Substitutions in a minibinder against a 2'-5' RNA ligase family protein

The target is a 2'-5' RNA ligase family protein from unclassified Salinibacterium.

Target sequence: MTSGRFTVSALLEPASDFSHNRWPLHLTVVGNFVLEGCTYDVSEFLVDVTASHPPLTLLCGQDAWLAGDSLVTRIEPNVALTELHRELCHGLLLLGARFEASVQIMQHFAPHVAVQKTARLREGDVLKVGQLALIDRAAGWDPTSHEIIARGELQDLAALR

Starting binder: SLRRKRRLAAKANVTFYRELRYLAAQGVDDPASVADREAAFAEIAAEILAGPPPVIVRRARVRDADGREVPAEIRVTIDPDDHVDATVDLLDR

Here is the predicted structure of the unmutated complex.
């Protein structure tokens, strides 16, 4: 098992389960974590949190290099995204999630979308996010197999209540 | 069990922040600073993981729409069916 088996990500193109080297275009909202708890409880938690957060409208900023050789498009600061990220992180920690020190969460959260050979976002693009996915990066204990194990829909409080 | 305690703490977390979001959406209060809200709930979560008792009450300071600190009472209830409810009552404005 690699460090950090799960992520919570917005998949920015239609997606089903995928190979480790064939990620759809995506924005990771909560980075890699291992889980000492039950994935069903995490899936229930994701659905509950997203139901009380409205869909996001995000602005793409400048390109940046991460970890020396990963080119990404940064997401400009956004209060709603930061609040969603923090609430997810706190609840996941309560459910037994563990993050390595290198994973940027809370005040170190730096949202971005990786530039891929076949797809990318550019500075000034507006990104709409209406759904988050809980992704198992080692489905069936196979680190080449990634599974979408839950989806949470972002919803306007007024529209639902 | 530990799974039950974790699940209850996570439910309380969701309910607490949803209550704050409802108050903010109605234009009555500006939410407390991020650190103040997180610190207040961390004590409640620790008590849930240690116990949990059926009722947890804590006082905290939150900020209103004008940025003034207002005392608040946070109340978390856990019924025998593991339904978790949280309320935040502003004590003086």

All structures and outcomes here are computed predictions, with no experiment behind them.

1. Q: Is the binder mutant R6K/R7Q/F41Y predicted to be better, worse or tied with the starting design? A: Far worse, with no reliable pose. In the starting binder's first helix, R6 forms a salt bridge with target E36 and lies against L94 and L95, while R7 pairs with target D41 and E44. F41, in the second helix, only grazes target L94. Shortening one arginine and neutralizing the other plausibly weakens the hold on these acids, though no single substitution can be blamed. The starting design remains the running best.

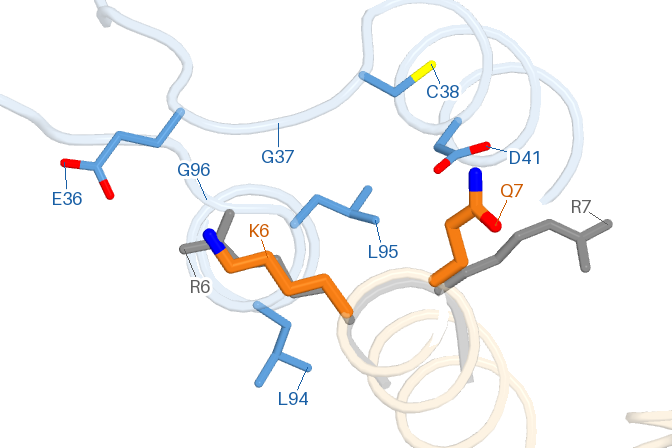
R6K and R7Q laid onto the earlier pose near target E36, D41 and L94, with old side chains gray, new ones orange and target residues blue. Only one of the repeated predictions is pictured each time, with dashes for its possible hydrogen bonds; some don't hold up in repeat predictions, and the text doesn't count them.

2. Q: In predicted binding, is N13R/Y17M/Y22W an improvement or a regression over the running best? A: An improvement, and all three first-helix substitutions carry forward. N13 touched only target L94; the longer, positive R13 also lies against H90 and forms a salt bridge with E87. M17 rests on target E87 as the tyrosine did, while W22 only brushes L157 and R161. Binder F41 settles against target L94, and binder E38 loses its contacts with H90. R13's added reach is the likeliest benefit, but it is not tested alone.

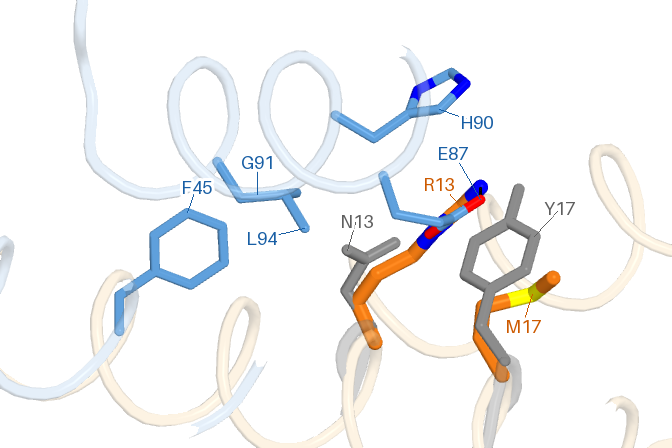
N13R and Y17M beside target E87, H90 and L94.

3. Q: Does R6I/R37A leave the target more firmly bound in the prediction than the running best does? A: No, far less firmly, and both are dropped. R6 spanned target L94, L95 and G96, whereas the short, branched isoleucine reaches only L95. R37, in the second helix, gives up just a faint contact with target E83. Binder R3, R7 and R13 also lose salt bridges, although R21 gains one with target E87. Position 6 is the likelier culprit, since it gives up more of the interface.

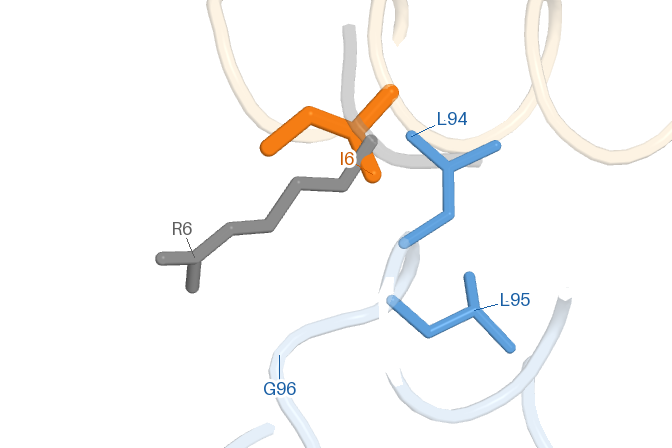
R6I beside target L94, L95 and G96.

4. Q: Would A25L/F41L be expected to help or hurt the interaction with the target? A: Neither, really, and the running best stands. In the first helix, the larger L25 turns a glancing contact with target L157 into packing against L157 and A158, and binder R18 also reaches L157. In the second, the smaller L41 loses the phenylalanine's contact with target L94. The hydrophobic gain and loss may cancel, or both may matter little.

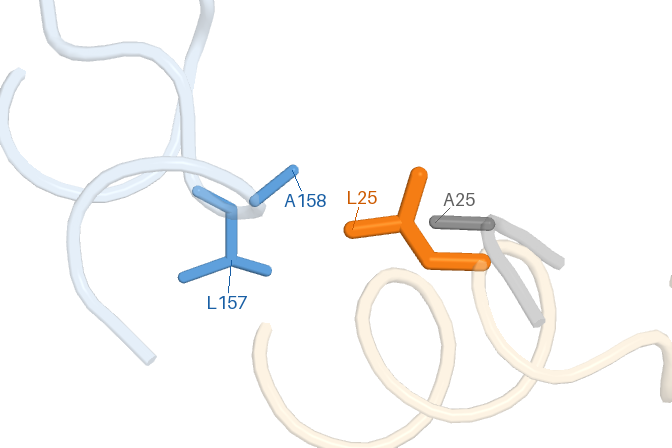
A25L beside target L157 and A158.

5. Q: Which label fits the prediction for R6E/A10Y/K11E: better, worse or tie? A: Far worse; no dependable pose emerges and nothing is kept. R6 lay along target L94, L95 and G96, A10 sat against L95, and K11 formed a salt bridge with E44. The two glutamates put negative charge near an acidic part of the target, and tyrosine needs much more room than alanine. Repulsion, crowding or both could be responsible.

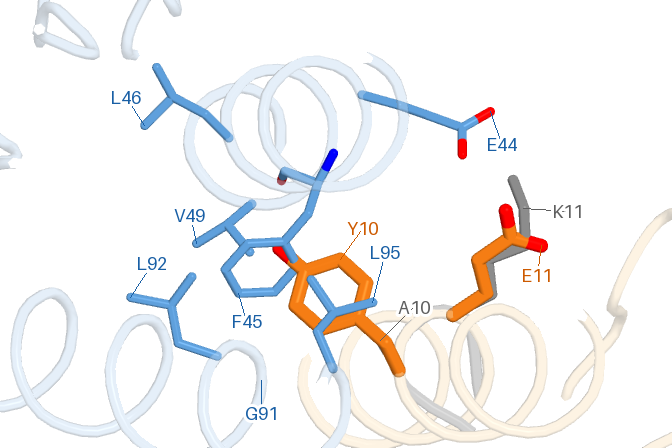
A10Y and K11E laid onto the earlier pose near target E44, F45 and L95.

6. Q: Does R3K/R13N improve or regress predicted binding relative to the running best? A: It regresses, so both are discarded. R3 lay against target C38 and formed a salt bridge with D41; lysine keeps the charge but only skims that region. Restoring N13 gives up target E87 and H90, leaving L94. Binder R21 and E38 pick up those two partners, but binder R7 loses its salt bridge with target E44 and binder F41 leaves L94. Either shorter side chain could account for the decline.

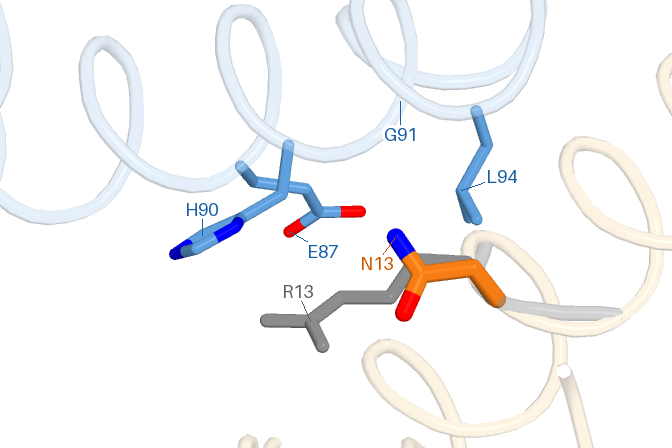
R13N beside target E87, H90 and L94.

7. Q: With R37M, is the target modelled as more firmly bound than with the running best? A: Yes, more firmly, and M37 carries forward. This second-helix arginine only grazed target E83, and methionine makes no lasting target contact. The salt bridge to target E87 passes from binder R13 to R21, and binder F41 comes away from L94. The substitution stands alone, so it earns the credit, but the contacts do not explain the gain.

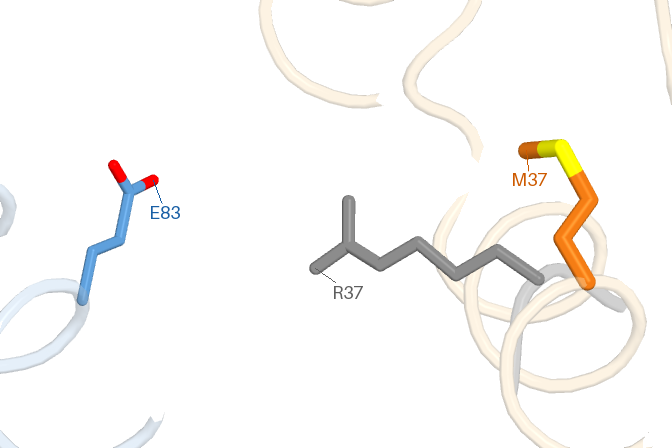
R37M near target E83.

8. Q: Is R7K/A9S predicted to help or hurt the interaction? A: Hurt, badly: the mutant has no trustworthy pose and is set aside. R7 formed a salt bridge with target E44, and A9 sat against L94. Lysine is positive too, but lacks arginine's reach and broad hydrogen-bonding tip, while serine brings a polar hydroxyl to a hydrophobic contact. Both changes look conservative, yet at least one seems poorly suited here.

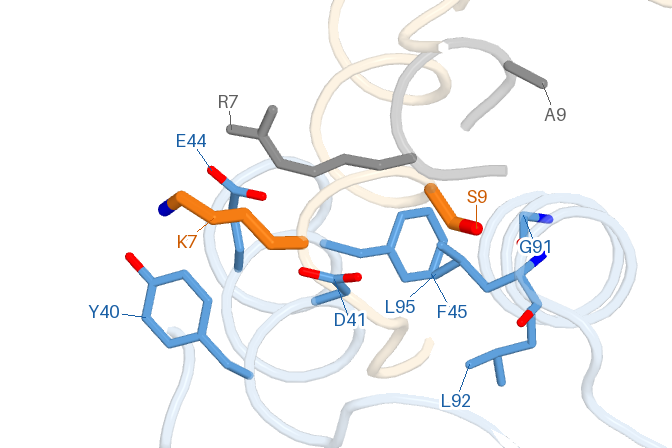
R7K and A9S laid onto the earlier pose near target D41, E44 and L95.

9. Q: Against the running best, is R3K/A9V computed to be better, worse or a tie? A: Far worse, and neither is kept. K3 again loses the salt bridge with target D41 and only brushes G37 and C38. V9 still touches target L94, but binder R6 comes off L95 and G96, and R7 loses E44. New packing by binder A10, V14 and R21 does not compensate. The bulkier valine may shift the helix, though its effect cannot be separated from the lysine's.

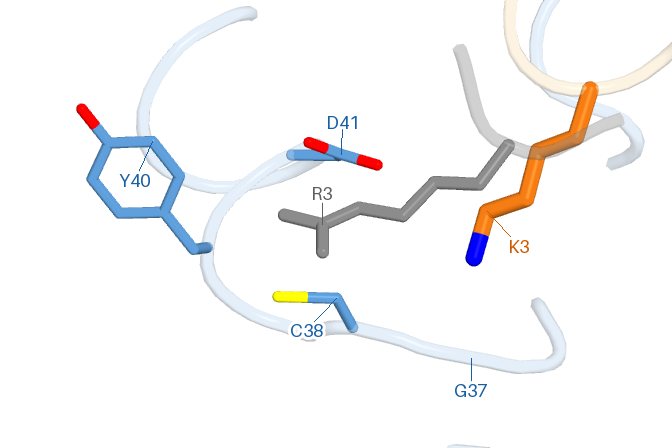
R3K beside target G37, C38 and D41.

10. Q: Is K5N/R13H an improvement or a regression in modelled binding? A: An improvement, and this mutant becomes the running best. Position 5 has no steady target contact with either side chain. R13 lay against target H90 and L94; H13 keeps both, adds F45, E87 and G91, and hydrogen bonds to the backbone of E87 and G91. Binder A45 also meets target L94. A compact ring with polar nitrogens appears to fit snugly against these helical residues, making H13 the probable, though not isolated, source of the gain.

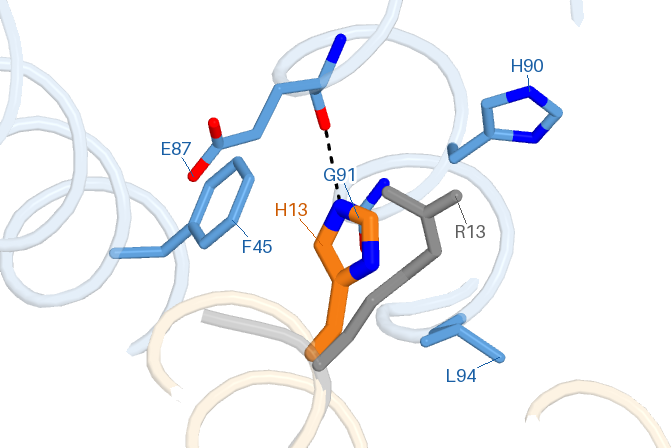
R13H among target F45, E87, H90, G91 and L94.

11. Q: Is A9M/A10S/L49E expected to hold the target more firmly than the running best? A: No, far less firmly, so the running best is unchanged. M9 and S10 still touch target L94 and L95, respectively, while second-helix E49 loses the leucine's faint contact with L94. Binder H13 loses target F45 and its hydrogen bond to E87, and a new salt bridge from binder D89 to target R161 does not make up the difference. Added bulk or polarity around the target's leucines may unseat the first helix.

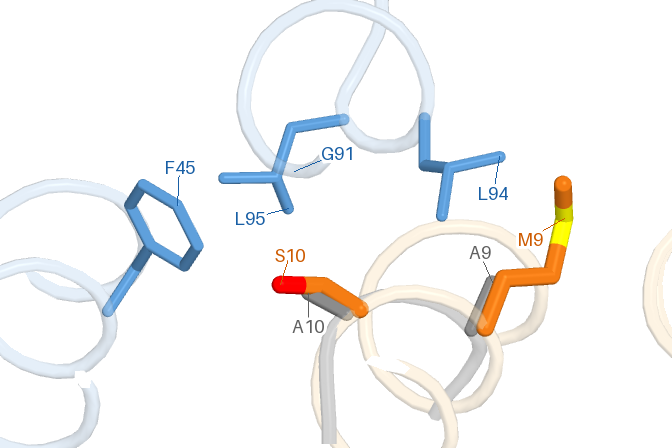
A10S and A9M beside target L94 and L95.

12. Q: In the prediction, would R6N/R18Y help or hurt? A: Hurt, by a wide margin, and both are dropped. R6 paired with target E36 and covered L94, L95 and G96; the short, neutral asparagine holds none of them. The binder takes a different pose, in which Y18 touches target I105 and H108 and hydrogen bonds to the backbone of V103 and I105, whereas R18 only grazed S52. These new contacts belong to a poorer arrangement, perhaps adopted because the R6 anchor is gone.

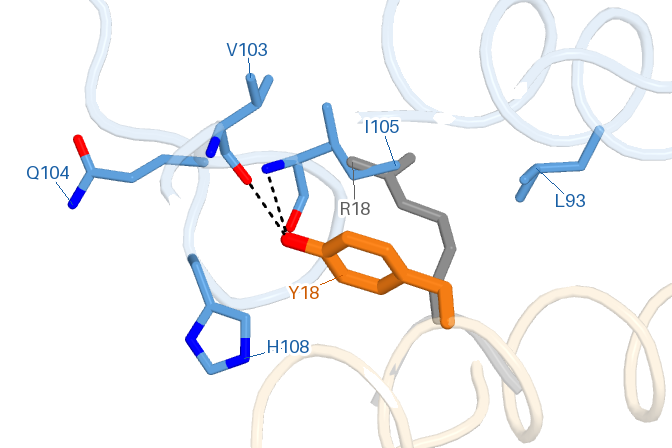
R18Y near target V103, I105 and H108, with the old binder laid onto the new pose.

13. Q: Does R3K/R7Q come out better, worse or tied in predicted binding? A: Worse, and neither carries forward. K3 once more loses the salt bridge with target D41. Q7 touches and hydrogen bonds to D41 but gives up the salt bridge with E44. Binder K11 also loses target D48, and H13 loses F45. A neutral hydrogen bond seems a poor replacement for charge pairing along this acidic helix.

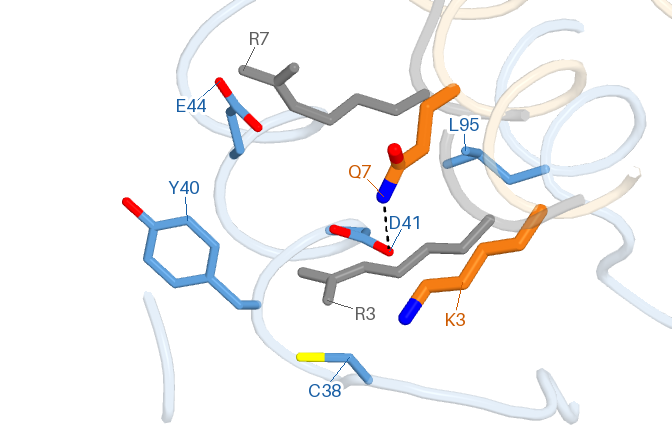
R7Q and R3K beside target C38, D41 and E44.

14. Q: For computed binding, is V14I/E19Q an improvement or a regression? A: Neither; it performs on par and the running best stays. The larger I14 adds target V49 to valine's contacts with F45 and D48, while neutral Q19 loses the salt bridge with R161. Binder K11 loses its pairing with target D48, and H13 loses F45 and its hydrogen bond to G91. Extra packing may offset these losses, or the lost contacts may be dispensable.

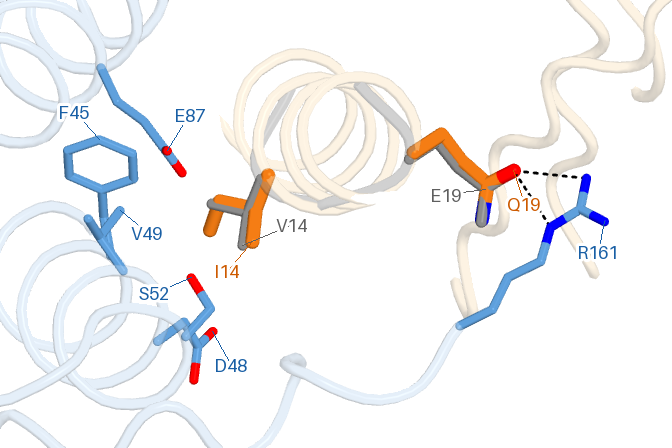
V14I and E19Q near target F45, D48, V49 and R161.

15. Q: Does H13N/W22Y leave the target more firmly bound, as predicted, than the running best does? A: No, less firmly, and neither return to a starting residue is kept. N13 touches only target L94, giving up histidine's other packing and its backbone hydrogen bonds. Y22 rests against target R161 just as tryptophan did. That points to position 13 as the likely cause and agrees with mutant 10.

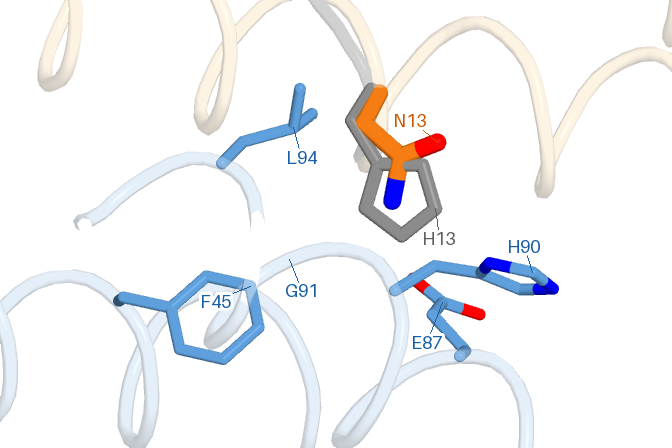
H13N among target F45, E87, H90, G91 and L94.

The best design overall is mutant 10, which carries K5N, N13H, Y17M, Y22W and R37M relative to the start. Its modelled interface is confident, and it is predicted to bind far better than the starting design.

Final binder: SLRRNRRLAAKAHVTFMRELRWLAAQGVDDPASVADMEAAFAEIAAEILAGPPPVIVRRARVRDADGREVPAEIRVTIDPDDHVDATVDLLDR

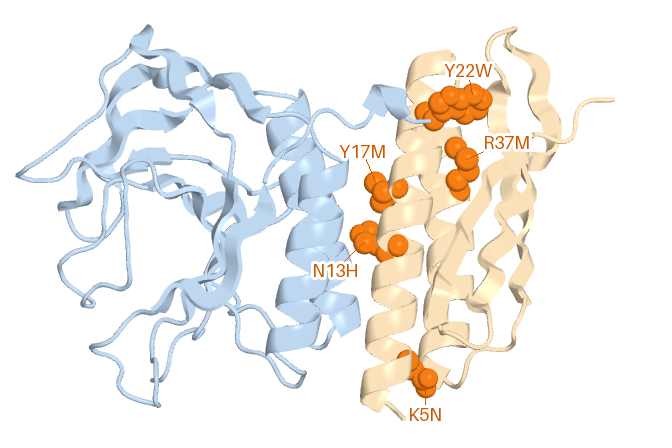
The final complex, with the target pale blue, the binder pale orange and side chains that differ from the start shown as orange spheres.

The predictions favor a binder whose first helix carries the interface. It needs long, positive side chains facing the target's acids: R3 for D41, R6 for E36, R7 for E44, and K11 for E44 and D48. It also favors small alanines at 9 and 10 against target L94 and L95, and histidine at 13, where the ring can both pack and hydrogen bond around target G91. Valine or isoleucine at 14 suits target F45, while binder M17 and R21 meet target E87 and an aromatic residue at 22 meets R161. In the second helix, methionine is favored over arginine at 37 for reasons that remain unclear.

The predictions disfavor replacing the arginines at 3, 6 and 7, even with lysine, putting negative charge near the target's acidic helix, and adding bulk or polarity at 9 and 10. Each warning rests on substitutions made in combination, so it is firmer for the region than for any one position.